Q: The target is a bacterial DUF4402 domain-containing protein, and the binder is a nanobody. What are the two sequences, each numbered sequentially from its first residue?

A: The target chain: MRSYLFAAAVMSLFATPALAQSGNVETRTGTIRAQVVRPLVLSHWSGFALRFGRFTAGTTPGTVVITASGGATATGGTTFVSGSTTATDRLIARGEPNRLISITTGPGSVSNGSATMSFTTVPSLPAGFIPAAGAGFFTVGGTLSVPSGQAPGNYTGTYPVTVSYN
The starting nanobody: QVQLVESGGGLVQPGGSLRLSCVDSRSILSLYSNNWYRQAPGKERELVAALSRSGDAGYADSVKGRFTISRDNAKNTVYLQMRDLKPEDTAVYYCNLQRETRLSDGPWGQGTQVTVSS

Computed backbone of the complex, before any changes:
Amino acid sequence: MRSYLFAAAVMSLFATPALAQSGNVETRTGTIRAQVVRPLVLSHWSGFALRFGRFTAGTTPGTVVITASGGATATGGTTFVSGSTTATDRLIARGEPNRLISITTGPGSVSNGSATMSFTTVPSLPAGFIPAAGAGFFTVGGTLSVPSGQAPGNYTGTYPVTVSYN
Amino acid sequence: QVQLVESGGGLVQPGGSLRLSCVDSRSILSLYSNNWYRQAPGKERELVAALSRSGDAGYADSVKGRFTISRDNAKNTVYLQMRDLKPEDTAVYYCNLQRETRLSDGPWGQGTQVTVSS
């Protein structure tokens, strides 16, 4: 009788007799394959944020655009003030090295406690391979919609991020 | 070919300080985010600090408040200032460059050993 068991990383061998009759008994060996992969973990370090900067809202609607590569523009009635700091957000995906993952980011809103503005987001890439080191960064840019006459103040908010193995 | 050279490691007592340096021969640090990783014996390599192109800095929980990452573009150097060092900080420390538009990219240095023991 031949038998073997394999985890995905291990293999063993088997043999067969002459194919004559050996009573009415037949034995075969199957192959089992399995893979245990590392959990996919998404982390956000508190020093990073999607930062739309400081700006004035004008008498016409405008936007603030932060590209995933870090470019920043203000459009329409929206104007950056001097010394404004903008940034992409950054997140860490940790998982199985060299495994392809998908990256999706969703829209959100920011609030100063009473007024809101909506924004959309874009990740630096929709998919990528987990690095050999087991973790890597991706960035998130976005587009903030700034209504005419938007109330002043400090606005904060959140947005959803999803990563998955393909 | 980009070459990254780490330096500043050594033997230090618990509670001590070290400043690691990572020099980039191509003078391109301002185009990349700058990362510090470490790997202790028998452990996986872990990301401990990162500095974005815009100057935002982030840290792993295990080092937050004790480590500071910074960059001097004129010297093409990234620093990791480590304070209040603990035995669990013992590792080889690597710097790495990453383009902001890719999940992972860029070269690694050879690493510099940090040993914290009494």
Structures and outcomes alike are computed: each effect is read from a structure prediction model's interface score, and no experiment has confirmed any of them.

Q: The first candidate carries two CDR2 mutations, D56V and Y59T. How does it compare with the starting design?

A: It ranks far worse, so the starting design remains the running best. In that design, the binder's D56 packs on target F48 and forms a salt bridge with target R51, while Y59 only grazes target W45. Valine has no charge to offer R51, which may be part of the problem. The model finds no dependable pose for the candidate, so its new contacts can't be read, and the two mutations can't be separated.

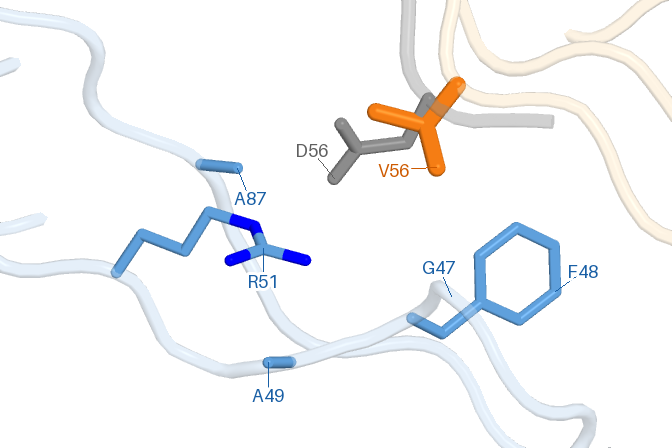
D56V in close-up, with the old side chain gray, the new one orange and target residues including F48 and R51 blue. Only one of the repeated predictions is pictured each time, with dashes for its possible hydrogen bonds; some don't hold up in repeat predictions, and the text doesn't count them.

Q: Next, S52R and Y59K, again in CDR2 and again on the starting design. What do they do together?

A: They are predicted to be strongly deleterious, and the starting design stays in place. The binder's S52 sits lightly against target F48 and R90, and Y59 lightly against W45. Both replacements are long and positively charged, and S52R brings its charge close to the target's own R90, so repulsion is a plausible cause. The predicted pose is too uncertain to show where either side chain goes.

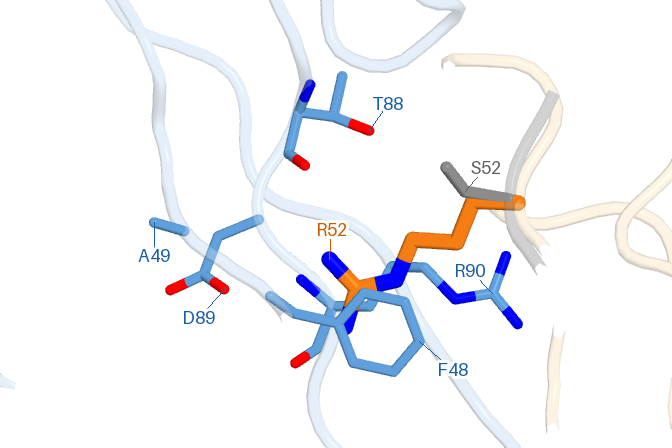
S52R laid onto the earlier design's pose, near target residues F48 and R90.

Q: What if D56 becomes leucine, D56L, alongside R102L in CDR3?

A: This candidate is inferior by a wide margin, and nothing is carried forward. D56L removes the negative charge that pairs with target R51, as D56V did, and that loss is the likelier clue. R102 makes only slight contact with target L125 and F137, so less seems to be at stake there. Still, the mutations came together, and no reliable pose shows what either leucine does.

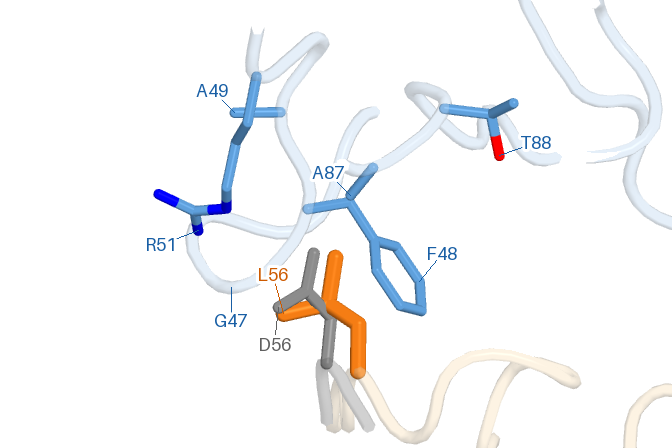
D56L in close-up, with target residues including F48 and R51.

Q: A57M and G58P change two small neighbors in CDR2. Does the starting design tolerate them?

A: No: the pair is expected to make a much weaker binder, and the running best is unchanged. A57 lightly touches target G47 and F48, and G58 lightly touches W45 and F48. Methionine is much bulkier than alanine, and proline is far more rigid than glycine, so the loop may no longer fit as it did. That is an inference, since the model doesn't settle on a pose.

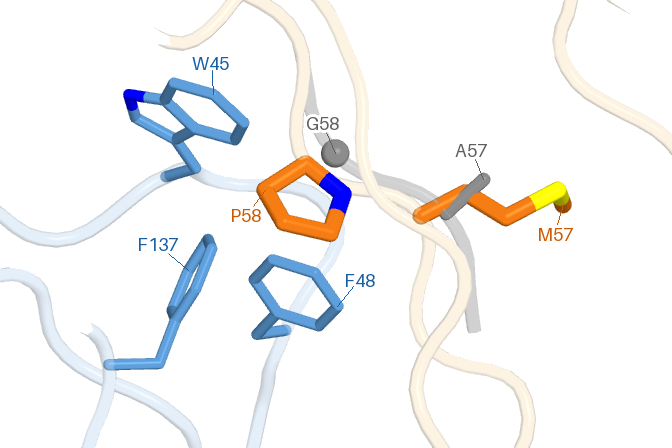
A57M and G58P laid onto the earlier design's pose, near target residues W45, F48 and F137.

Q: Moving to CDR3, the next candidate combines E100Y with L103M. How does it rank?

A: It ranks far better than the starting design and becomes the running best. E100 had a salt bridge with target R90, and it packed on T139 and made a backbone H-bond to it. Y100 gives those up, packing instead on target A68 and S69, with its backbone H-bonding to S124. M103 keeps its predecessor's packing on I101, G128, F129, G136 and F138 and adds P131 and F137, though L103's backbone H-bonds with F137 are gone. W108 also loses its packing on A133. A plausible reading is that broad, uncharged side chains suit this surface better than the charge did, but the gain belongs to the pair.

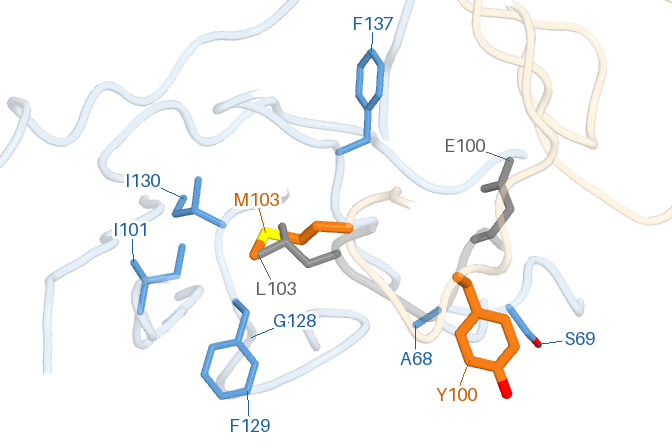
E100Y and L103M in close-up, with target residues including A68, S69, F129 and F137.

Q: On this new running best, Y100E restores the original residue at 100, while D56S shortens the CDR2 aspartate. What happens?

A: Predicted binding weakens greatly, so Y100 and D56 both stay. E100 regains its salt bridge with target R90 but loses Y100's packing on A68 and S69 and the backbone H-bond to S124. S56 still packs on F48 but has no charge for R51. Elsewhere, N35 loses its packing on F137 and S54 its packing on A87, while S52, T101 and W108 gain contacts. One regained salt bridge evidently doesn't offset the rest, though the share of each mutation is unknown.

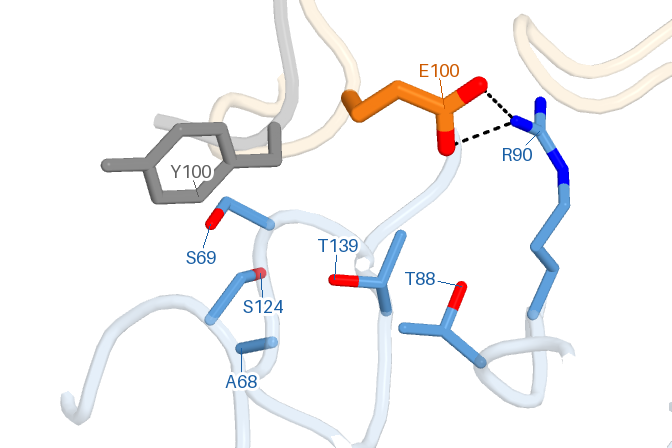
Y100E in close-up, with target residues including A68, S69, R90 and S124.

Q: Could a positive charge work at that position? The candidate is Y100R with S54P.

A: The score puts it far below the running best, which is kept. R100 finds no stable partner on the target, whereas Y100 packs on A68 and S69. P54 is reduced to a light touch on target T86 and A87, where S54 had packed on A87. Arginine is long and charged but not aromatic, so it may be a poor substitute for tyrosine's flat ring here. S54P may contribute to the loss too.

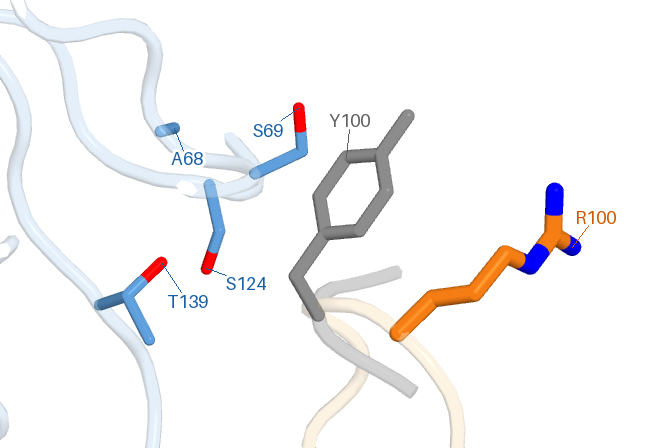
Y100R in close-up, with target residues A68, S69, S124 and T139.

Q: S54G and G58P exchange flexibility and rigidity within CDR2. Is that neutral?

A: Far from it: the candidate is predicted to be highly deleterious and is dropped. S54 packs on target A87, and glycine has no side chain with which to do so. Proline again replaces the flexible G58 beside W45 and F48, and again the model can't place the binder with confidence. A stiffened loop is a reasonable suspicion, but G58P has had a partner both times.

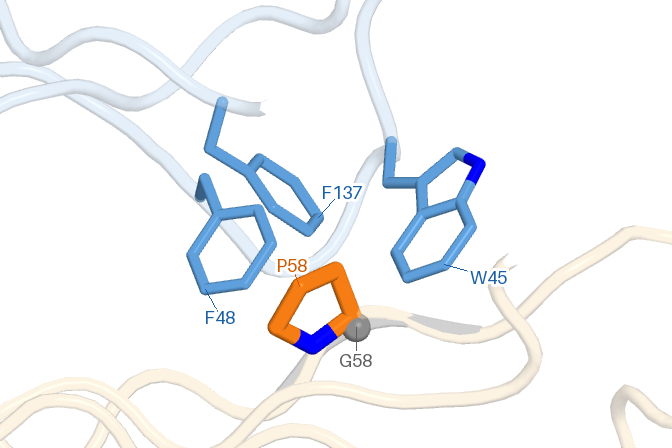
G58P laid onto the earlier design's pose, near target residues W45, F48 and F137.

Q: A50W puts a large aromatic ring in CDR2, and Y100N puts a small polar group in CDR3. Where does that land?

A: Much lower than the running best, which carries on unchanged. The small A50 packs on target W45, F48 and F137, so tryptophan may simply be too large for the space. Asparagine, meanwhile, lacks the aromatic surface that Y100 lays on A68 and S69. Either change could be harmful, and without a trustworthy pose they can't be told apart.

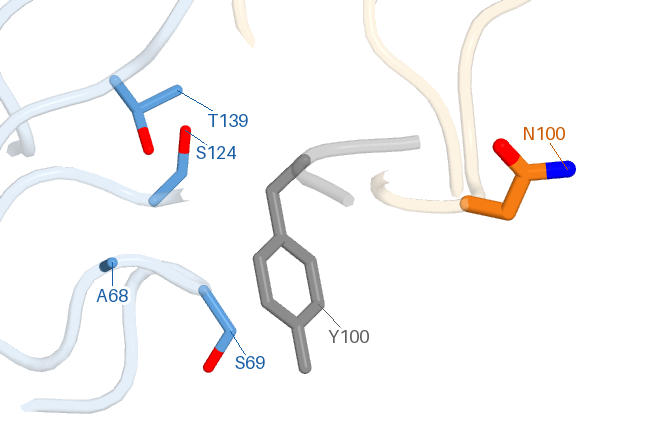
Y100N laid onto the earlier design's pose, near target residues A68, S69, S124 and T139.

Q: D56F offers an aromatic ring in place of the aspartate, and M103S shrinks the CDR3 methionine. Does the ring compensate?

A: Not by these predictions, which rank the candidate far worse. F56 does pack widely, on target F48, R51, T85 and A87, but the salt bridge with R51 is lost. S103 keeps only an H-bond to the backbone of F129, where M103 had packed on seven target residues from I101 to F138. Losing so much apolar contact is a likely cause, though D56F may add to it. M103 and D56 are retained.

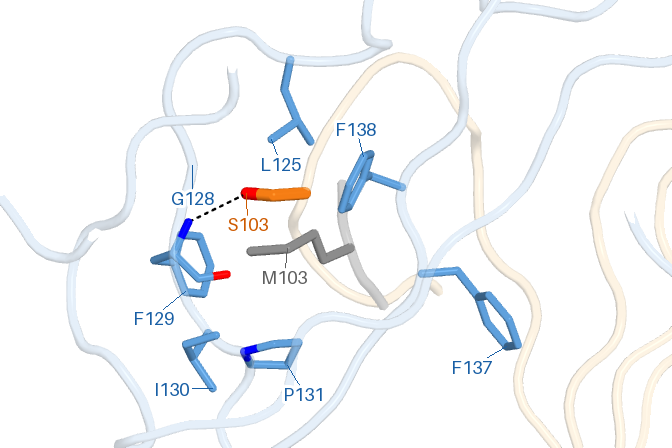
M103S in close-up, with target residues including F129, P131, F137 and F138.

Q: N35G in CDR1 and D56N in CDR2 both look like modest trims. Are they?

A: The outcome isn't modest: this is expected to be a far weaker binder, and the running best holds. N35 packs on target F137, and glycine removes that side chain altogether. N56 is almost the same size as D56 but neutral, which would cost the salt bridge with R51. That fits the idea that charge matters at 56, but no clear pose emerges, and N35G is an equally possible culprit.

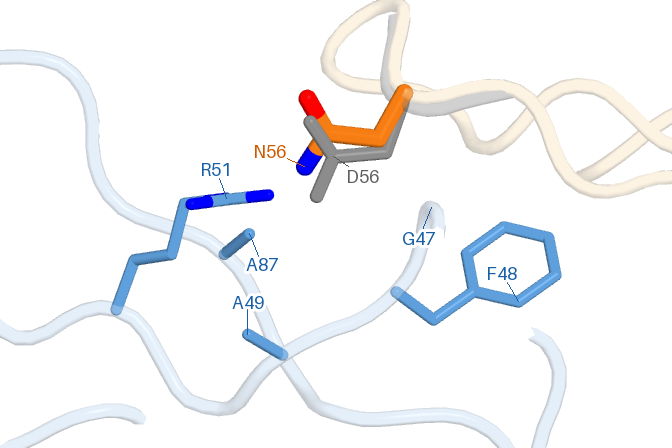
D56N laid onto the earlier design's pose, near target residues including F48 and R51.

Q: S33R enlarges a CDR1 residue close to target R90, and Y100N returns with it. What is the effect?

A: The candidate ranks far below the running best and isn't adopted. The predicted pose itself changes: R33 H-bonds to the backbone of target A127, whereas S33 had merely touched R90. N100 has no lasting contact with the target. An added positive charge near R90 could help push the binder out of place, but the loss of Y100's ring is just as credible a cause.

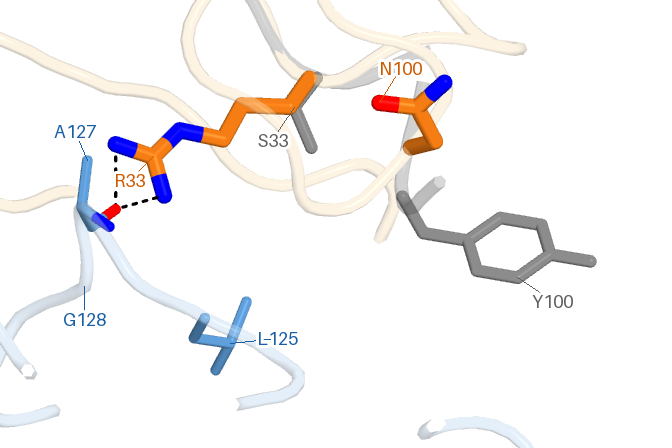
S33R and Y100N, with the old binder laid onto the new pose, near target residues L125, A127 and G128.

Q: D56F appears again, this time with G58L. Does a different partner change the verdict?

A: No, the pair is again inferior by a large margin, and the running best remains. Phenylalanine can't replace D56's charge opposite target R51. Leucine adds bulk where G58 lies close to W45 and F48, which may crowd the loop. No confident arrangement is predicted, so the blame can't be divided.

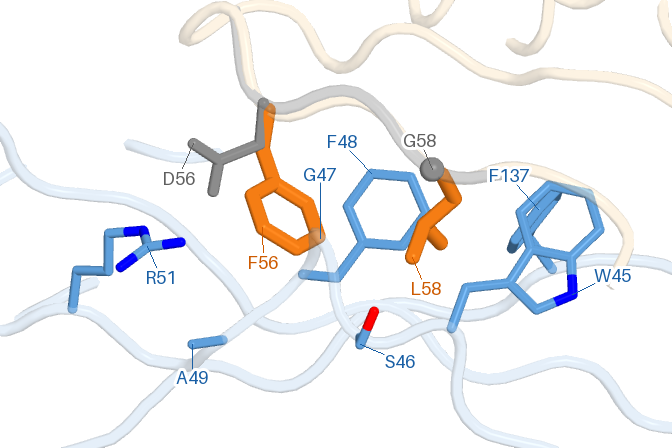
D56F and G58L laid onto the earlier design's pose, near target residues including W45, F48 and R51.

Q: A50G trims CDR2 by a single methyl group, and R102K keeps the charge in CDR3. Is that small enough to be harmless?

A: Even this is predicted to weaken binding severely, so A50 and R102 stay. A50 packs on target W45, F48 and F137, while G50 only brushes W45, F48 and R90. K102 touches F137 as lightly as R102 did. M103 also shifts, gaining I130 and losing G136. The lost apolar packing at 50 is the more visible change, though it seems small for so large a drop.

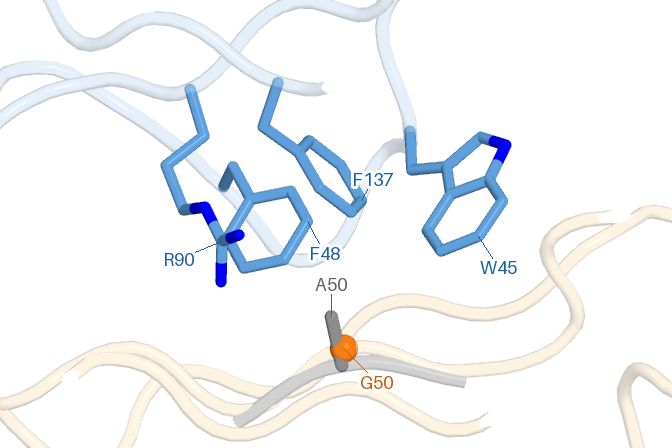
A50G in close-up, with target residues W45, F48, R90 and F137.

Q: Y100W swaps one aromatic for a larger one, and Y59F removes a hydroxyl in CDR2. How does this candidate fare?

A: It is superior by the score and becomes the new running best, a clear step up. W100 keeps every listed contact of Y100: packing on target A68 and S69, and the backbone H-bond to S124. F59 still just touches W45. The contact pattern therefore doesn't explain the gain. Tryptophan's larger ring may cover A68 and S69 more fully, but Y59F could contribute as well.

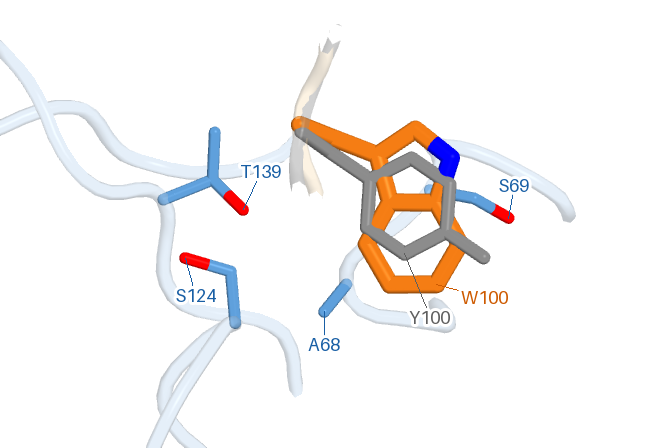
Y100W in close-up, with target residues A68, S69, S124 and T139.

Q: From there, N35S shortens the CDR1 side chain and F59I replaces the new ring. Do they hold up?

A: They don't; the candidate ranks far worse, leaving N35 and F59 in place. In the running best, N35 H-bonds to target R90 and packs on F137. Serine is polar too but shorter, so it may not manage both. F59 makes little contact with W45, and the effect of losing its ring is unclear because the pose isn't resolved.

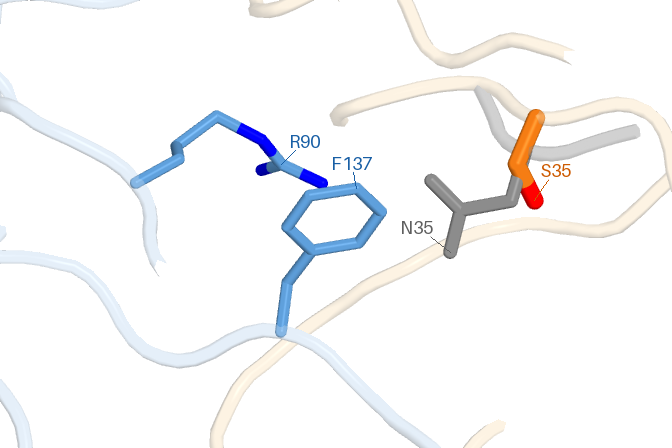
N35S laid onto the earlier design's pose, near target residues R90 and F137.

Q: What about G58T in CDR2 with S104D in CDR3?

A: This pair is predicted to be very deleterious, and the running best is kept. G58 sits close to target W45 and F48, where threonine adds a branched side chain. S104 lies lightly against F129 and P131, two apolar residues that offer an aspartate's charge little. Both are possible reasons, and the uncertain pose favors neither.

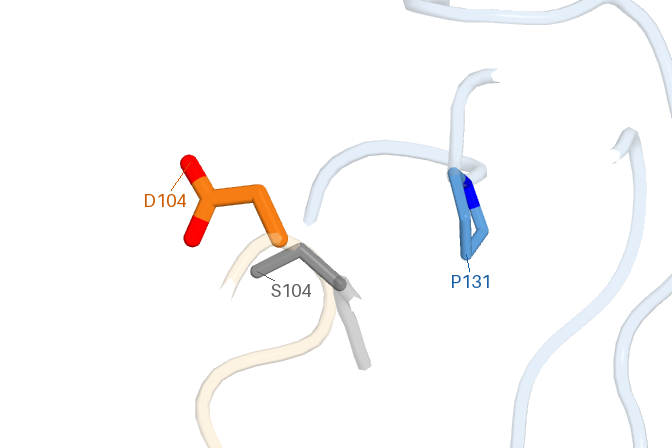
S104D laid onto the earlier design's pose, near target residue P131.

Q: Finally, S104R tries the opposite charge, with A57K in CDR2. Is that any better?

A: It too falls far short of the running best, which stands. R104 actually gains packing on target F129, and K57 touches G47 and F48 just as A57 did. The listed contacts don't account for the drop; the cost of placing two more positive charges at the interface is only a guess.

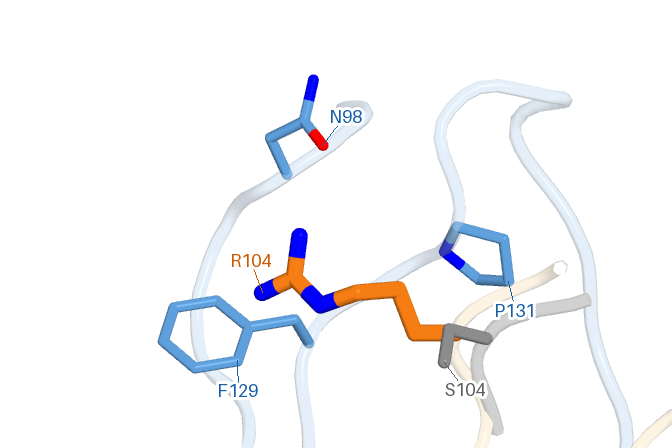
S104R in close-up, with target residues N98, F129 and P131.

Q: Which design ends up on top, and how does it compare with the start?

A: The overall best carries Y59F, E100W and L103M, and it ranks far better than the starting design.
Its full sequence: QVQLVESGGGLVQPGGSLRLSCVDSRSILSLYSNNWYRQAPGKERELVAALSRSGDAGFADSVKGRFTISRDNAKNTVYLQMRDLKPEDTAVYYCNLQRWTRMSDGPWGQGTQVTVSS

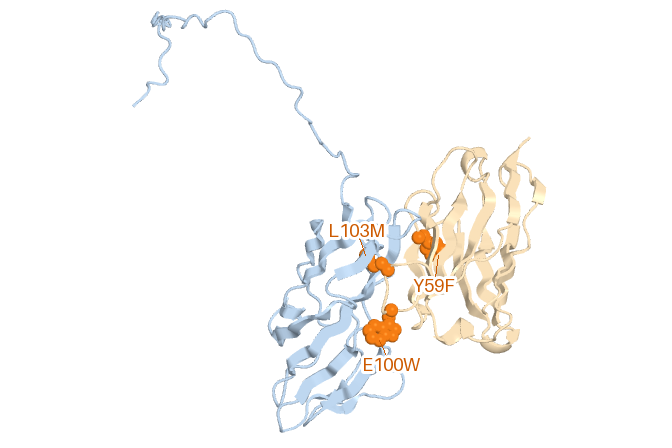
The whole final complex, with the target pale blue, the binder pale orange and the side chains that differ from the start as orange spheres.

Q: What, then, does this target want from a binder?

A: The predictions favor a broad apolar contact framed by a few well-placed polar ones. At 100, a large aromatic suits target A68 and S69: tyrosine and then tryptophan came with gains, while glutamate, arginine and asparagine ranked far worse, always with a partner mutation. At 103, a long, flexible apolar side chain such as methionine fills the patch around I101, F129, P131, F137 and F138; serine gives up that packing.

At 56, keep aspartate for its salt bridge with target R51. Valine, leucine, serine, asparagine and phenylalanine all accompanied large losses, though none was tested alone. At 50, alanine looks well sized for F48 and F137, since both glycine and tryptophan appeared in far worse candidates. N35 is best left to serve R90 and F137.

Light contact doesn't mean freedom to change. Avoid bulk or proline at G58, and be wary of larger side chains at A57 and charged ones at S104. At 59, phenylalanine is the only replacement seen in an improved candidate. Finally, the final design's contacts from E44 to R38, K64 to S46 and Q98 to F137 were never tested by mutation, so keeping them is a cautious choice, not a demonstrated need.